Design review of a minibinder against DinB

The target is the damage-inducible protein DinB from Bacteroidota.

Target sequence: MKQYFLKLYQYNQWANKRVLSALTRQHVNDEKILGLLGHIVAAQFLWLHRIKGLPPAQVKLWGGEYTLEQLTTMAEEAGRLWLEFVESTDNFNRELTYTNYTGDPYINNVEMIMIHLVNHSSYHRAQIAMQLRQKGFEPINTDFITYDRVITGQWKE

Starting binder sequence: SLFSPKEIQEMVDFFVDLVKDVVDEKYGKGSPMAKLIVSLSKELLASGDKKFLDMALEGMSFDDFAEQVLEFHRKNN

Predicted structure:
Amino acid sequence: MKQYFLKLYQYNQWANKRVLSALTRQHVNDEKILGLLGHIVAAQFLWLHRIKGLPPAQVKLWGGEYTLEQLTTMAEEAGRLWLEFVESTDNFNRELTYTNYTGDPYINNVEMIMIHLVNHSSYHRAQIAMQLRQKGFEPINTDFITYDRVITGQWKE
Amino acid sequence: SLFSPKEIQEMVDFFVDLVKDVVDEKYGKGSPMAKLIVSLSKELLASGDKKFLDMALEGMSFDDFAEQVLEFHRKNN
């Protein structure tokens, strides 16, 4: 279990770094594209804080007006913290009781939350790729199979 | 609450703008269907509906949000 989550969260970190590199290289400052990346990273902090029983993270889910430099720092920190959590966790099969922003209670298994977060990030990265293409920038490929080809030496980064 | 009512509205407005992009791609920019989904989304979120607010703030899927808005509309019309 831990080895699969290590691979998934290493992938998620790699994918966010790849987005940030492409946005930096192309000087992208589009409000919607940066907002999508902000949402990806905000969700990573909020879910980690829920799972660890920490106070809610001080991030906006949408419209945070984060700069590309701020998003780079936030994504690096979120990636680091998630990998630390995966390394330090021996039991992913436990229930988490939490309250969402409208005050409604939910119970979810931590394993399912961790799978959700990677899928959630991949969904929104696909929206970033769509927005990049629609706005005349080069889109990016953050597919999991691309990542696997890179780490096995079949493709260049 | 972690966010003020103003902050929640700003986040929701940003989310609806992104839903608009998805429905414009699916149904055609400026189409009657795309306009309907955006208008209903704004109405539902402004009403304080807990399900739709949860979906918007947790930010799962723009397509799923749009489909839930359409299903809500069909059931009430």
């Amino acid at each position: 279990m831990k080895q699969y989550f290590l691979k998934l969260y290493q992938y998620n970190q790699w994918a966010n770094k790849r987005v940030l590199s492409a946005l930096t290289r192309q000087h992208v400052n589009d409000e919607k594209i940066l907002g999508l990346l902000g949402h990806i990273v905000a969700a990573q902090f909020l879910w980690l804080h829920r799972i660890k029983g920490l106070p809610p993270a001080q991030v906006k889910l949408w419209g945070g007006e984060y700069t590309l430099e701020q998003l780079t720092t936030m994504a690096e920190e979120a990636g680091r913290l998630w990998l630390e959590f995966v390394e330090s966790t021996d039991n992913f099969n436990r229930e988490l009781t939490y309250t969402n922003y409208t005050g409604d209670p939910y119970i979810n298994n931590v394993e399912m939350i961790m799978i959700h977060l990677v899928n959630h990030s991949s969904y929104h990265r696909a929206q970033i790729a769509m927005q990049l293409r629609q706005k005349g920038f080069e889109p990016i490929n953050t597919d999991f199979i691309t990542y696997d080809r890179v780490i096995t030496g079949q493709w260049k980064e | 609450s972690l966010f003020s009512p103003k902050e929640i509205q700003e986040m929701v407005d940003f989310f609806v703008d992104l839903v608009k992009d998805v429905v414009d791609e699916k149904y055609g920019k400026g189409s009657p269907m795309a306009k309907l989904i955006v208008s209903l989304s704004k109405e539902l979120l402004a009403s304080g509906d807990k399900k739709f607010l949860d979906m918007a703030l947790e930010g799962m899927s723009f397509d799923d949000f749009a489909e839930q808005v359409l299903e809500f509309h069909r059931k009430n019309n």

All structures shown or described here, and the effect of every mutation, come from computed predictions rather than measurements.

The first variant, p.Met60Gln, leaves predicted binding about the same, so the starting sequence remains the working design. Binder Met60 sits in a loop and only grazes target His116 and Tyr123. Glutamine brushes the same residues, along with target His124. With so little contact, trading a hydrophobic side chain for a polar one of similar length appears to matter little.

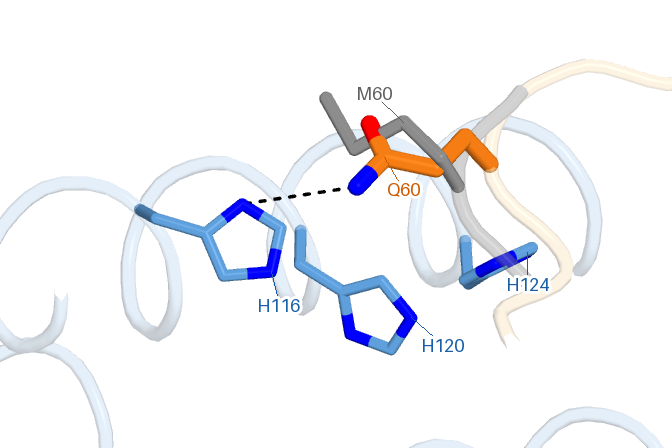
Close-up of p.Met60Gln, with the old side chain in gray, the new one in orange, and target His116, His120 and His124 in blue. These views use one predicted model apiece and draw its polar contacts as dashes; the description keeps to bonds found in a majority of the models.

The mutation p.Ala56Leu, in the binder's third helix, gives a poorer predicted binder and is dropped. Alanine hydrogen-bonds through its backbone to target Trp62, whereas the leucine variant cannot be placed reliably on the target. A backbone that comes this close may leave little room for a larger side chain.

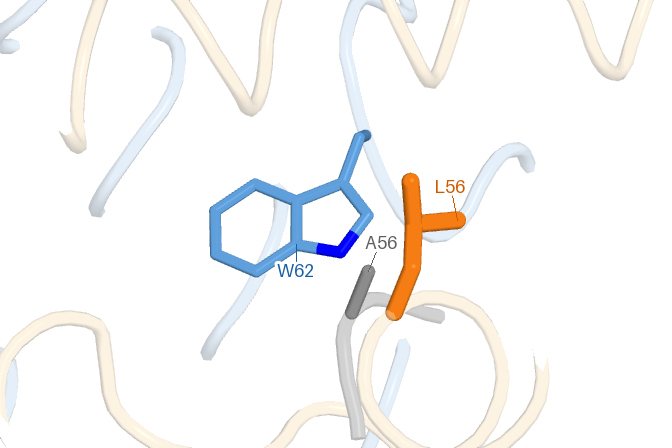
Binder mutation p.Ala56Leu beside target Trp62.

In the first helix, p.Met11Ile is disfavored by the calculation. Binder Met11 rests against target Lys60, Leu61 and Trp62, and with isoleucine no dependable bound arrangement emerges. Methionine is long and flexible, while isoleucine branches next to the backbone and may be unable to follow this target loop. The working design keeps methionine.

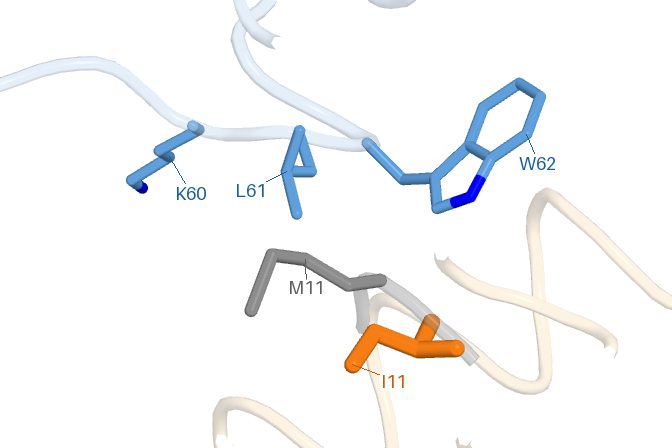
The p.Met11Ile site with target Lys60, Leu61 and Trp62.

With p.Met11Tyr at the same position, predicted binding is far weaker, and Met11 again stays. The model of the complex is too uncertain to show what replaces methionine's packing against target Lys60, Leu61 and Trp62. Since both a branched side chain and a rigid aromatic ring fare worse, the site seems to suit a slender, adaptable one.

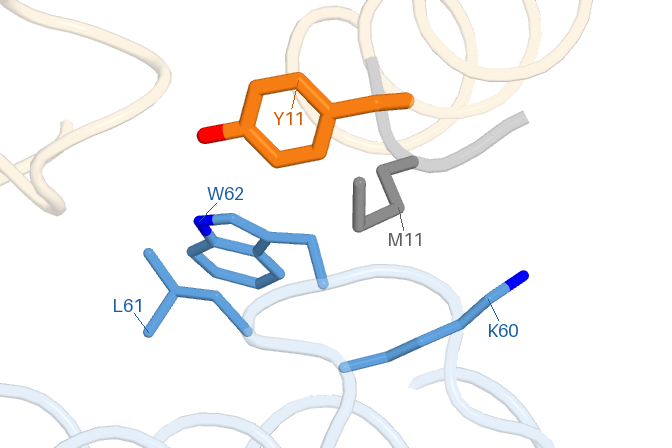
Target Lys60, Leu61 and Trp62 around binder mutation p.Met11Tyr.

The variant p.Phe62Trp, in the fourth helix, is a poorer predicted binder than the working design and is set aside. Binder Phe62 lies against target Leu36, Trp62 and Gln127, and its backbone hydrogen-bonds to target Tyr123. The tryptophan variant has no trustworthy placement. Its fused rings may be too bulky for the space that phenylalanine fills.

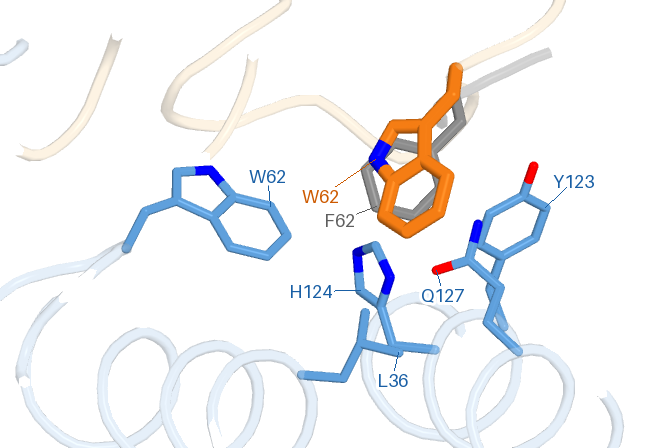
Binder mutation p.Phe62Trp among target Leu36, Trp62, Tyr123, His124 and Gln127.

Reversing a charge in the third helix with p.Glu58Lys weakens predicted binding, so glutamate is retained. Binder Glu58 leans on target Tyr101, while the lysine variant yields no reliable complex to inspect. Target Arg50 is nearby, and its positive charge would plausibly suit a carboxylate better than another cation.

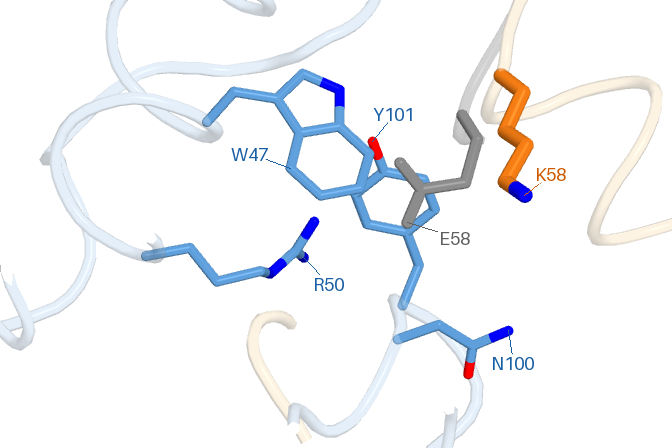
The p.Glu58Lys site with target Trp47, Arg50, Asn100 and Tyr101.

Next comes p.Phe62His, which the calculation disfavors. Histidine keeps phenylalanine's contact with target Trp62 and hydrogen-bonds to target Gln127, but gives up the packing against target Leu36 and the backbone bond to target Tyr123. Elsewhere, binder Phe3 reaches target Val59 and binder Asp17 forms a salt bridge with target Lys32, while binder Gly59 loses its backbone bond to target His124. The gains apparently do not make up for placing a polar ring in a partly hydrophobic site, and the mutation is not kept.

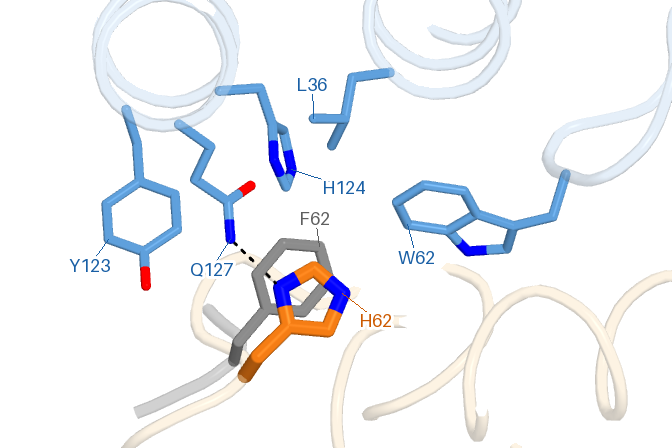
Binder mutation p.Phe62His shown with target Leu36, Trp62, Tyr123, His124 and Gln127.

A variant combining p.Val22Ile and p.Glu25Gln in the first helix is a better predicted binder and becomes the working design. Binder Val22 has no consistent target contact, and the larger isoleucine just reaches target Gln127 and Met130. Binder Glu25 hydrogen-bonds to target Gln134, whereas glutamine only skims target Met130 and Gln134.

Farther away, binder Asp17 gains a salt bridge with target Lys32, and binder Gly59 loses its backbone bond to target His124. Binder Glu58 shifts its packing from target Tyr101 to Asn100 and hydrogen-bonds to the Tyr101 backbone. The light contacts at the mutated sites do not readily explain the gain, which may reflect a small resettling of the binder. Neither mutation can be credited alone.

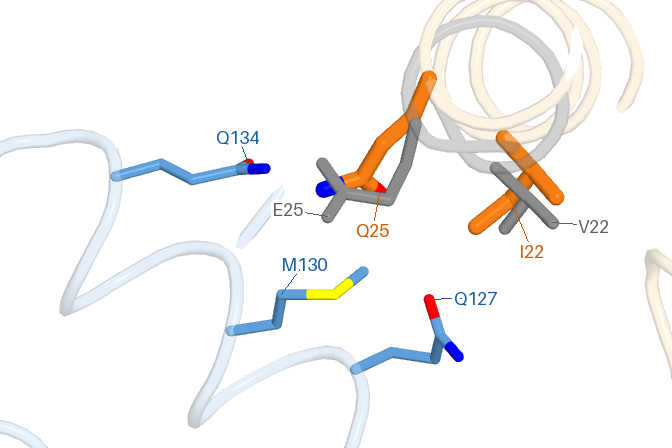
The paired mutations p.Val22Ile and p.Glu25Gln with target Gln127, Met130 and Gln134.

On this background, p.Leu57Phe in the third helix makes predicted binding weaker, and leucine stays. Binder Leu57 contacts target Tyr101, and phenylalanine extends that contact to target Leu61 and Trp62. However, binder Leu18 comes away from target Leu36, and binder Phe62 loses its backbone bond to target Tyr123. The added ring seems to gain local packing at the expense of the fit nearby.

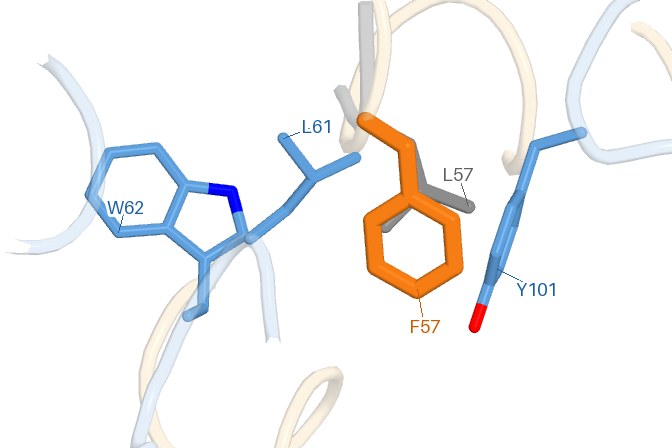
Binder mutation p.Leu57Phe next to target Leu61, Trp62 and Tyr101.

Shortening a first-helix side chain with p.Gln25Asn produces a poorer predicted binder, so Gln25 is carried forward. Glutamine lightly touches target Met130 and Gln134, and asparagine keeps only the faint contact with Gln134. So small a difference explains little, though asparagine's lower tendency to form helices could contribute.

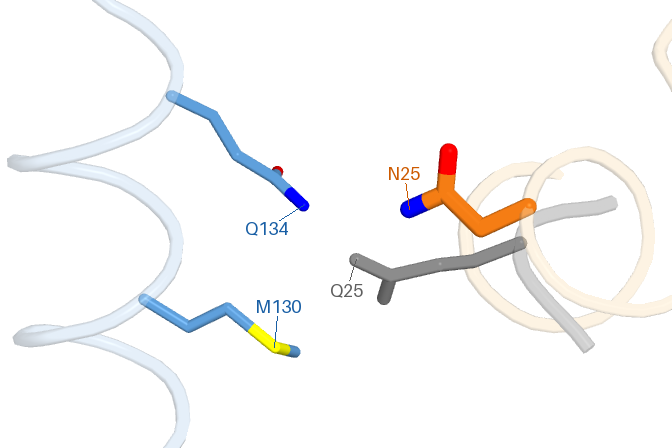
The p.Gln25Asn site with target Met130 and Gln134.

The mutation p.Leu57Val is strongly disfavored by the calculation and is discarded. Leucine lies against target Tyr101, but with valine the binder's position on the target becomes uncertain. Valine is shorter and branches close to the backbone, so it may both fall short of the tyrosine and sit less comfortably in the helix.

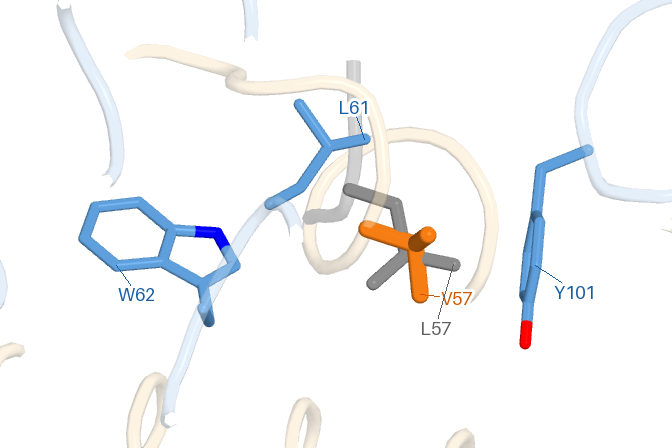
Target Leu61, Trp62 and Tyr101 around binder mutation p.Leu57Val.

With p.Phe62Met, predicted binding is stronger, and the mutation joins the working design. Just before the change, binder Phe62 contacts target Leu36, Trp62, Tyr123, His124 and Gln127. Methionine retains only the packing against target Trp62 and the backbone hydrogen bond to target Tyr123, so the extent of contact does not account for the gain. A flexible hydrophobic chain may settle here more easily than the rings of phenylalanine, tryptophan or histidine.

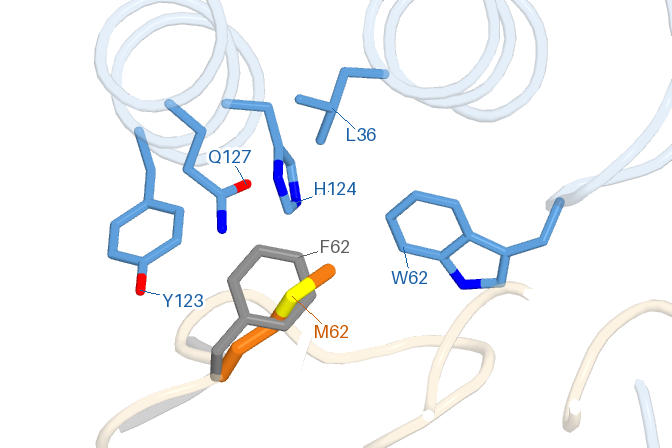
Binder mutation p.Phe62Met among target Leu36, Trp62, Tyr123, His124 and Gln127.

Changing that residue again, p.Met62Leu gives a poorer predicted binder. Leucine preserves the backbone bond to target Tyr123 but rests against target Gln127 instead of Trp62. In the adjoining binder loop, the Met60 backbone gains a hydrogen bond to target His124, and Ser61 gains one to target Tyr123. Hydrophobic character alone therefore seems insufficient, and methionine's unbranched reach toward target Trp62 may matter more than these added bonds. Binder Met62 is retained.

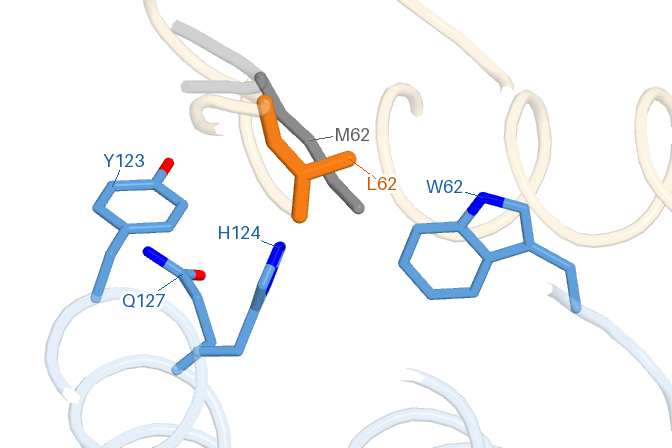
The p.Met62Leu site with target Trp62, Tyr123, His124 and Gln127.

Near the binder's amino terminus, p.Leu2Ser makes no appreciable difference to predicted binding and is not adopted. Both leucine and serine contact target Pro56 from this loop position. That a small polar residue does about as well suggests that leucine's hydrophobic bulk contributes little here.

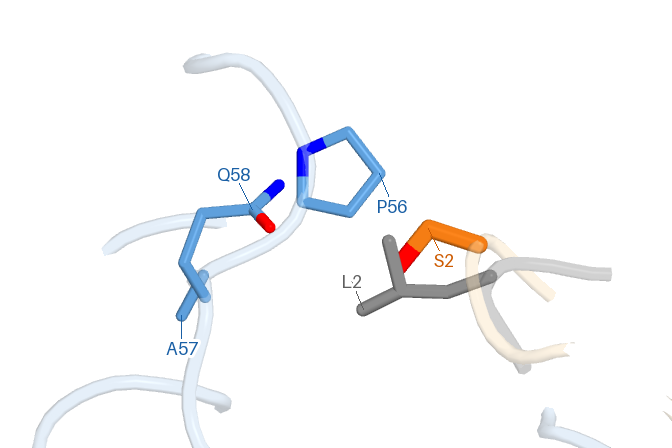
Binder mutation p.Leu2Ser beside target Pro56, Ala57 and Gln58.

The loop mutation p.Met60Phe is disfavored, leaving the working design unchanged. By this stage binder Met60 sits against target Asn119, His120 and Tyr123. Phenylalanine keeps the contacts with His120 and Tyr123 but exchanges Asn119 for target His116. Given that glutamine is tolerated in the starting sequence, this fairly polar stretch of target helix may accommodate a flexible chain more readily than a rigid ring.

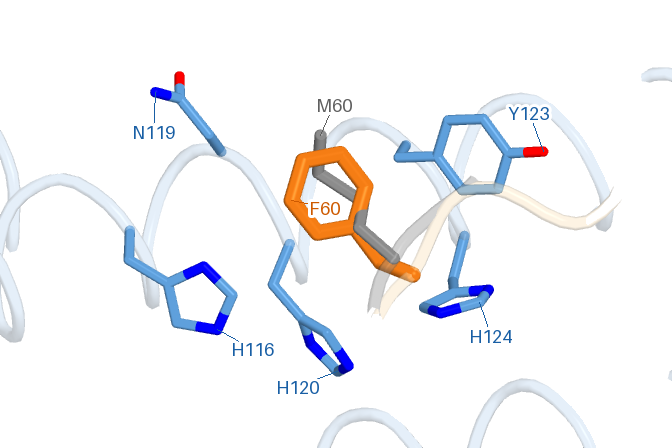
The p.Met60Phe site with target His116, Asn119, His120, Tyr123 and His124.

Applied to the working design that carries Met62, p.Leu57Phe yields a better predicted binder and is kept. As before, phenylalanine adds target Leu61 and Trp62 to leucine's contact with target Tyr101, but this time no contacts are lost elsewhere. The backgrounds for the two tests differ only at binder position 62, so that residue determines how the calculation responds to this mutation. A plausible reading is that phenylalanines at both 57 and 62 crowd the region around target Trp62, whereas methionine can give way.

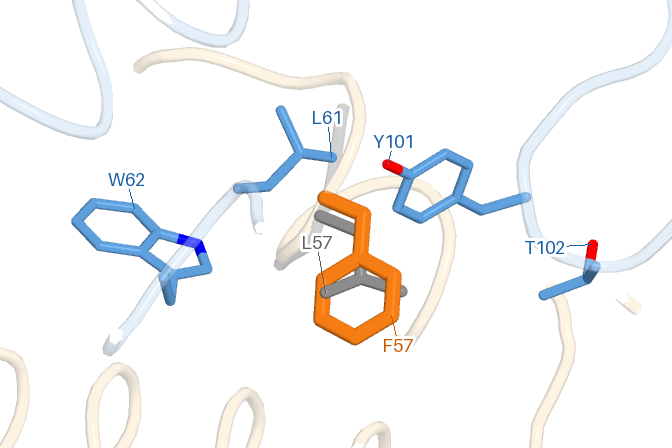
Binder mutation p.Leu57Phe with target Leu61, Trp62, Tyr101 and Thr102.

In the amino-terminal loop, p.Phe3Trp strengthens predicted binding and enters the working design. Binder Phe3 lies against target Val59, Lys60 and Tyr101. Tryptophan covers target Lys60, Leu61 and Tyr101 and hydrogen-bonds to the backbone of target Val59. Its larger ring system carries an NH donor that phenylalanine lacks, which probably suits a loop offering both packing surface and exposed backbone. Binder Glu58 also regains its packing against target Tyr101. The gain comes despite the loss of packing between binder Glu7 and target Lys60 and between binder Lys50 and target Asp104, and of a hydrogen bond that binder Gln25 has by now formed with target Gln134.

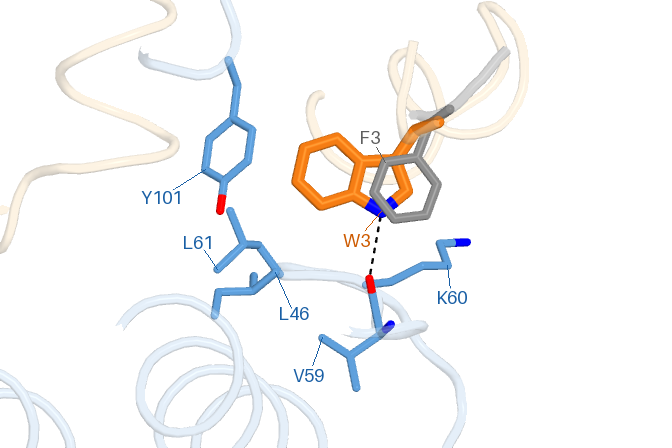
Binder mutation p.Phe3Trp among target Leu46, Val59, Lys60, Leu61 and Tyr101.

The best design overall carries p.Phe3Trp, p.Val22Ile, p.Glu25Gln, p.Leu57Phe and p.Phe62Met. It is a far better predicted binder than the starting sequence, and its interface is modelled with confidence.

Final binder sequence: SLWSPKEIQEMVDFFVDLVKDIVDQKYGKGSPMAKLIVSLSKELLASGDKKFLDMAFEGMSMDDFAEQVLEFHRKNN

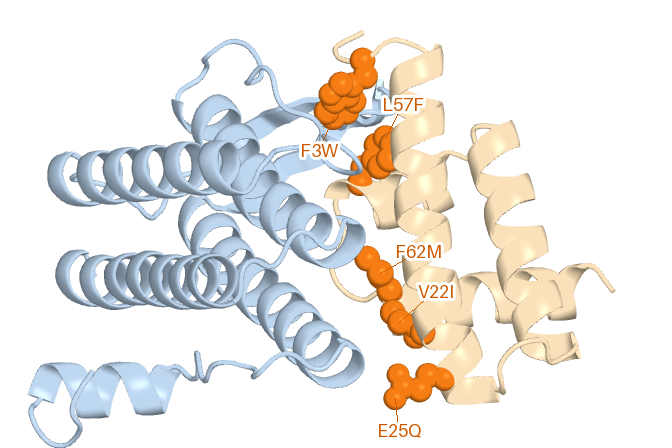
The whole final complex, with the target in pale blue, the binder in pale orange, and side chains that differ from the start as orange spheres.

The predictions favor a binder that surrounds target Trp62, Leu61 and Tyr101 with well-fitted hydrophobic side chains. Binder Met11, Phe14, Phe15, Leu18, Phe57 and Met62 all meet target Trp62, and the backbone of binder Ala56 hydrogen-bonds to it. Among the residues tried, the calculation prefers flexible, unbranched methionine at binder positions 11 and 62, small alanine at 56, and tryptophan at 3, where it can both pack and donate a hydrogen bond. Phenylalanine is favored at binder position 57 alongside Met62 but not Phe62, so these positions are best chosen together.

Polar contacts border this core in the final model. Binder Glu10 pairs with target Lys60, binder Asp17 and Asp21 with target Lys32, binder Lys50 with target Asp104, and binder Glu58 with target Arg50, while binder Asp54 hydrogen-bonds to target Asn100. Of these binder residues only Glu58 is tested by mutation, so support for the others, as for Phe14, Phe15 and Leu18, comes from modelled contacts alone. Binder Ile22 and Gln25 are favored as a pair, and serine at position 2 and glutamine at 60 are tolerated in the backgrounds where they are tried.

The predictions argue against isoleucine and especially tyrosine at binder position 11, asparagine at 25, leucine at 56, valine at 57, lysine at 58, phenylalanine at 60, and rings or leucine in place of methionine at 62. Across these variants, they favor side chains that fit with their neighbors around target Trp62 over those that simply touch more of the target.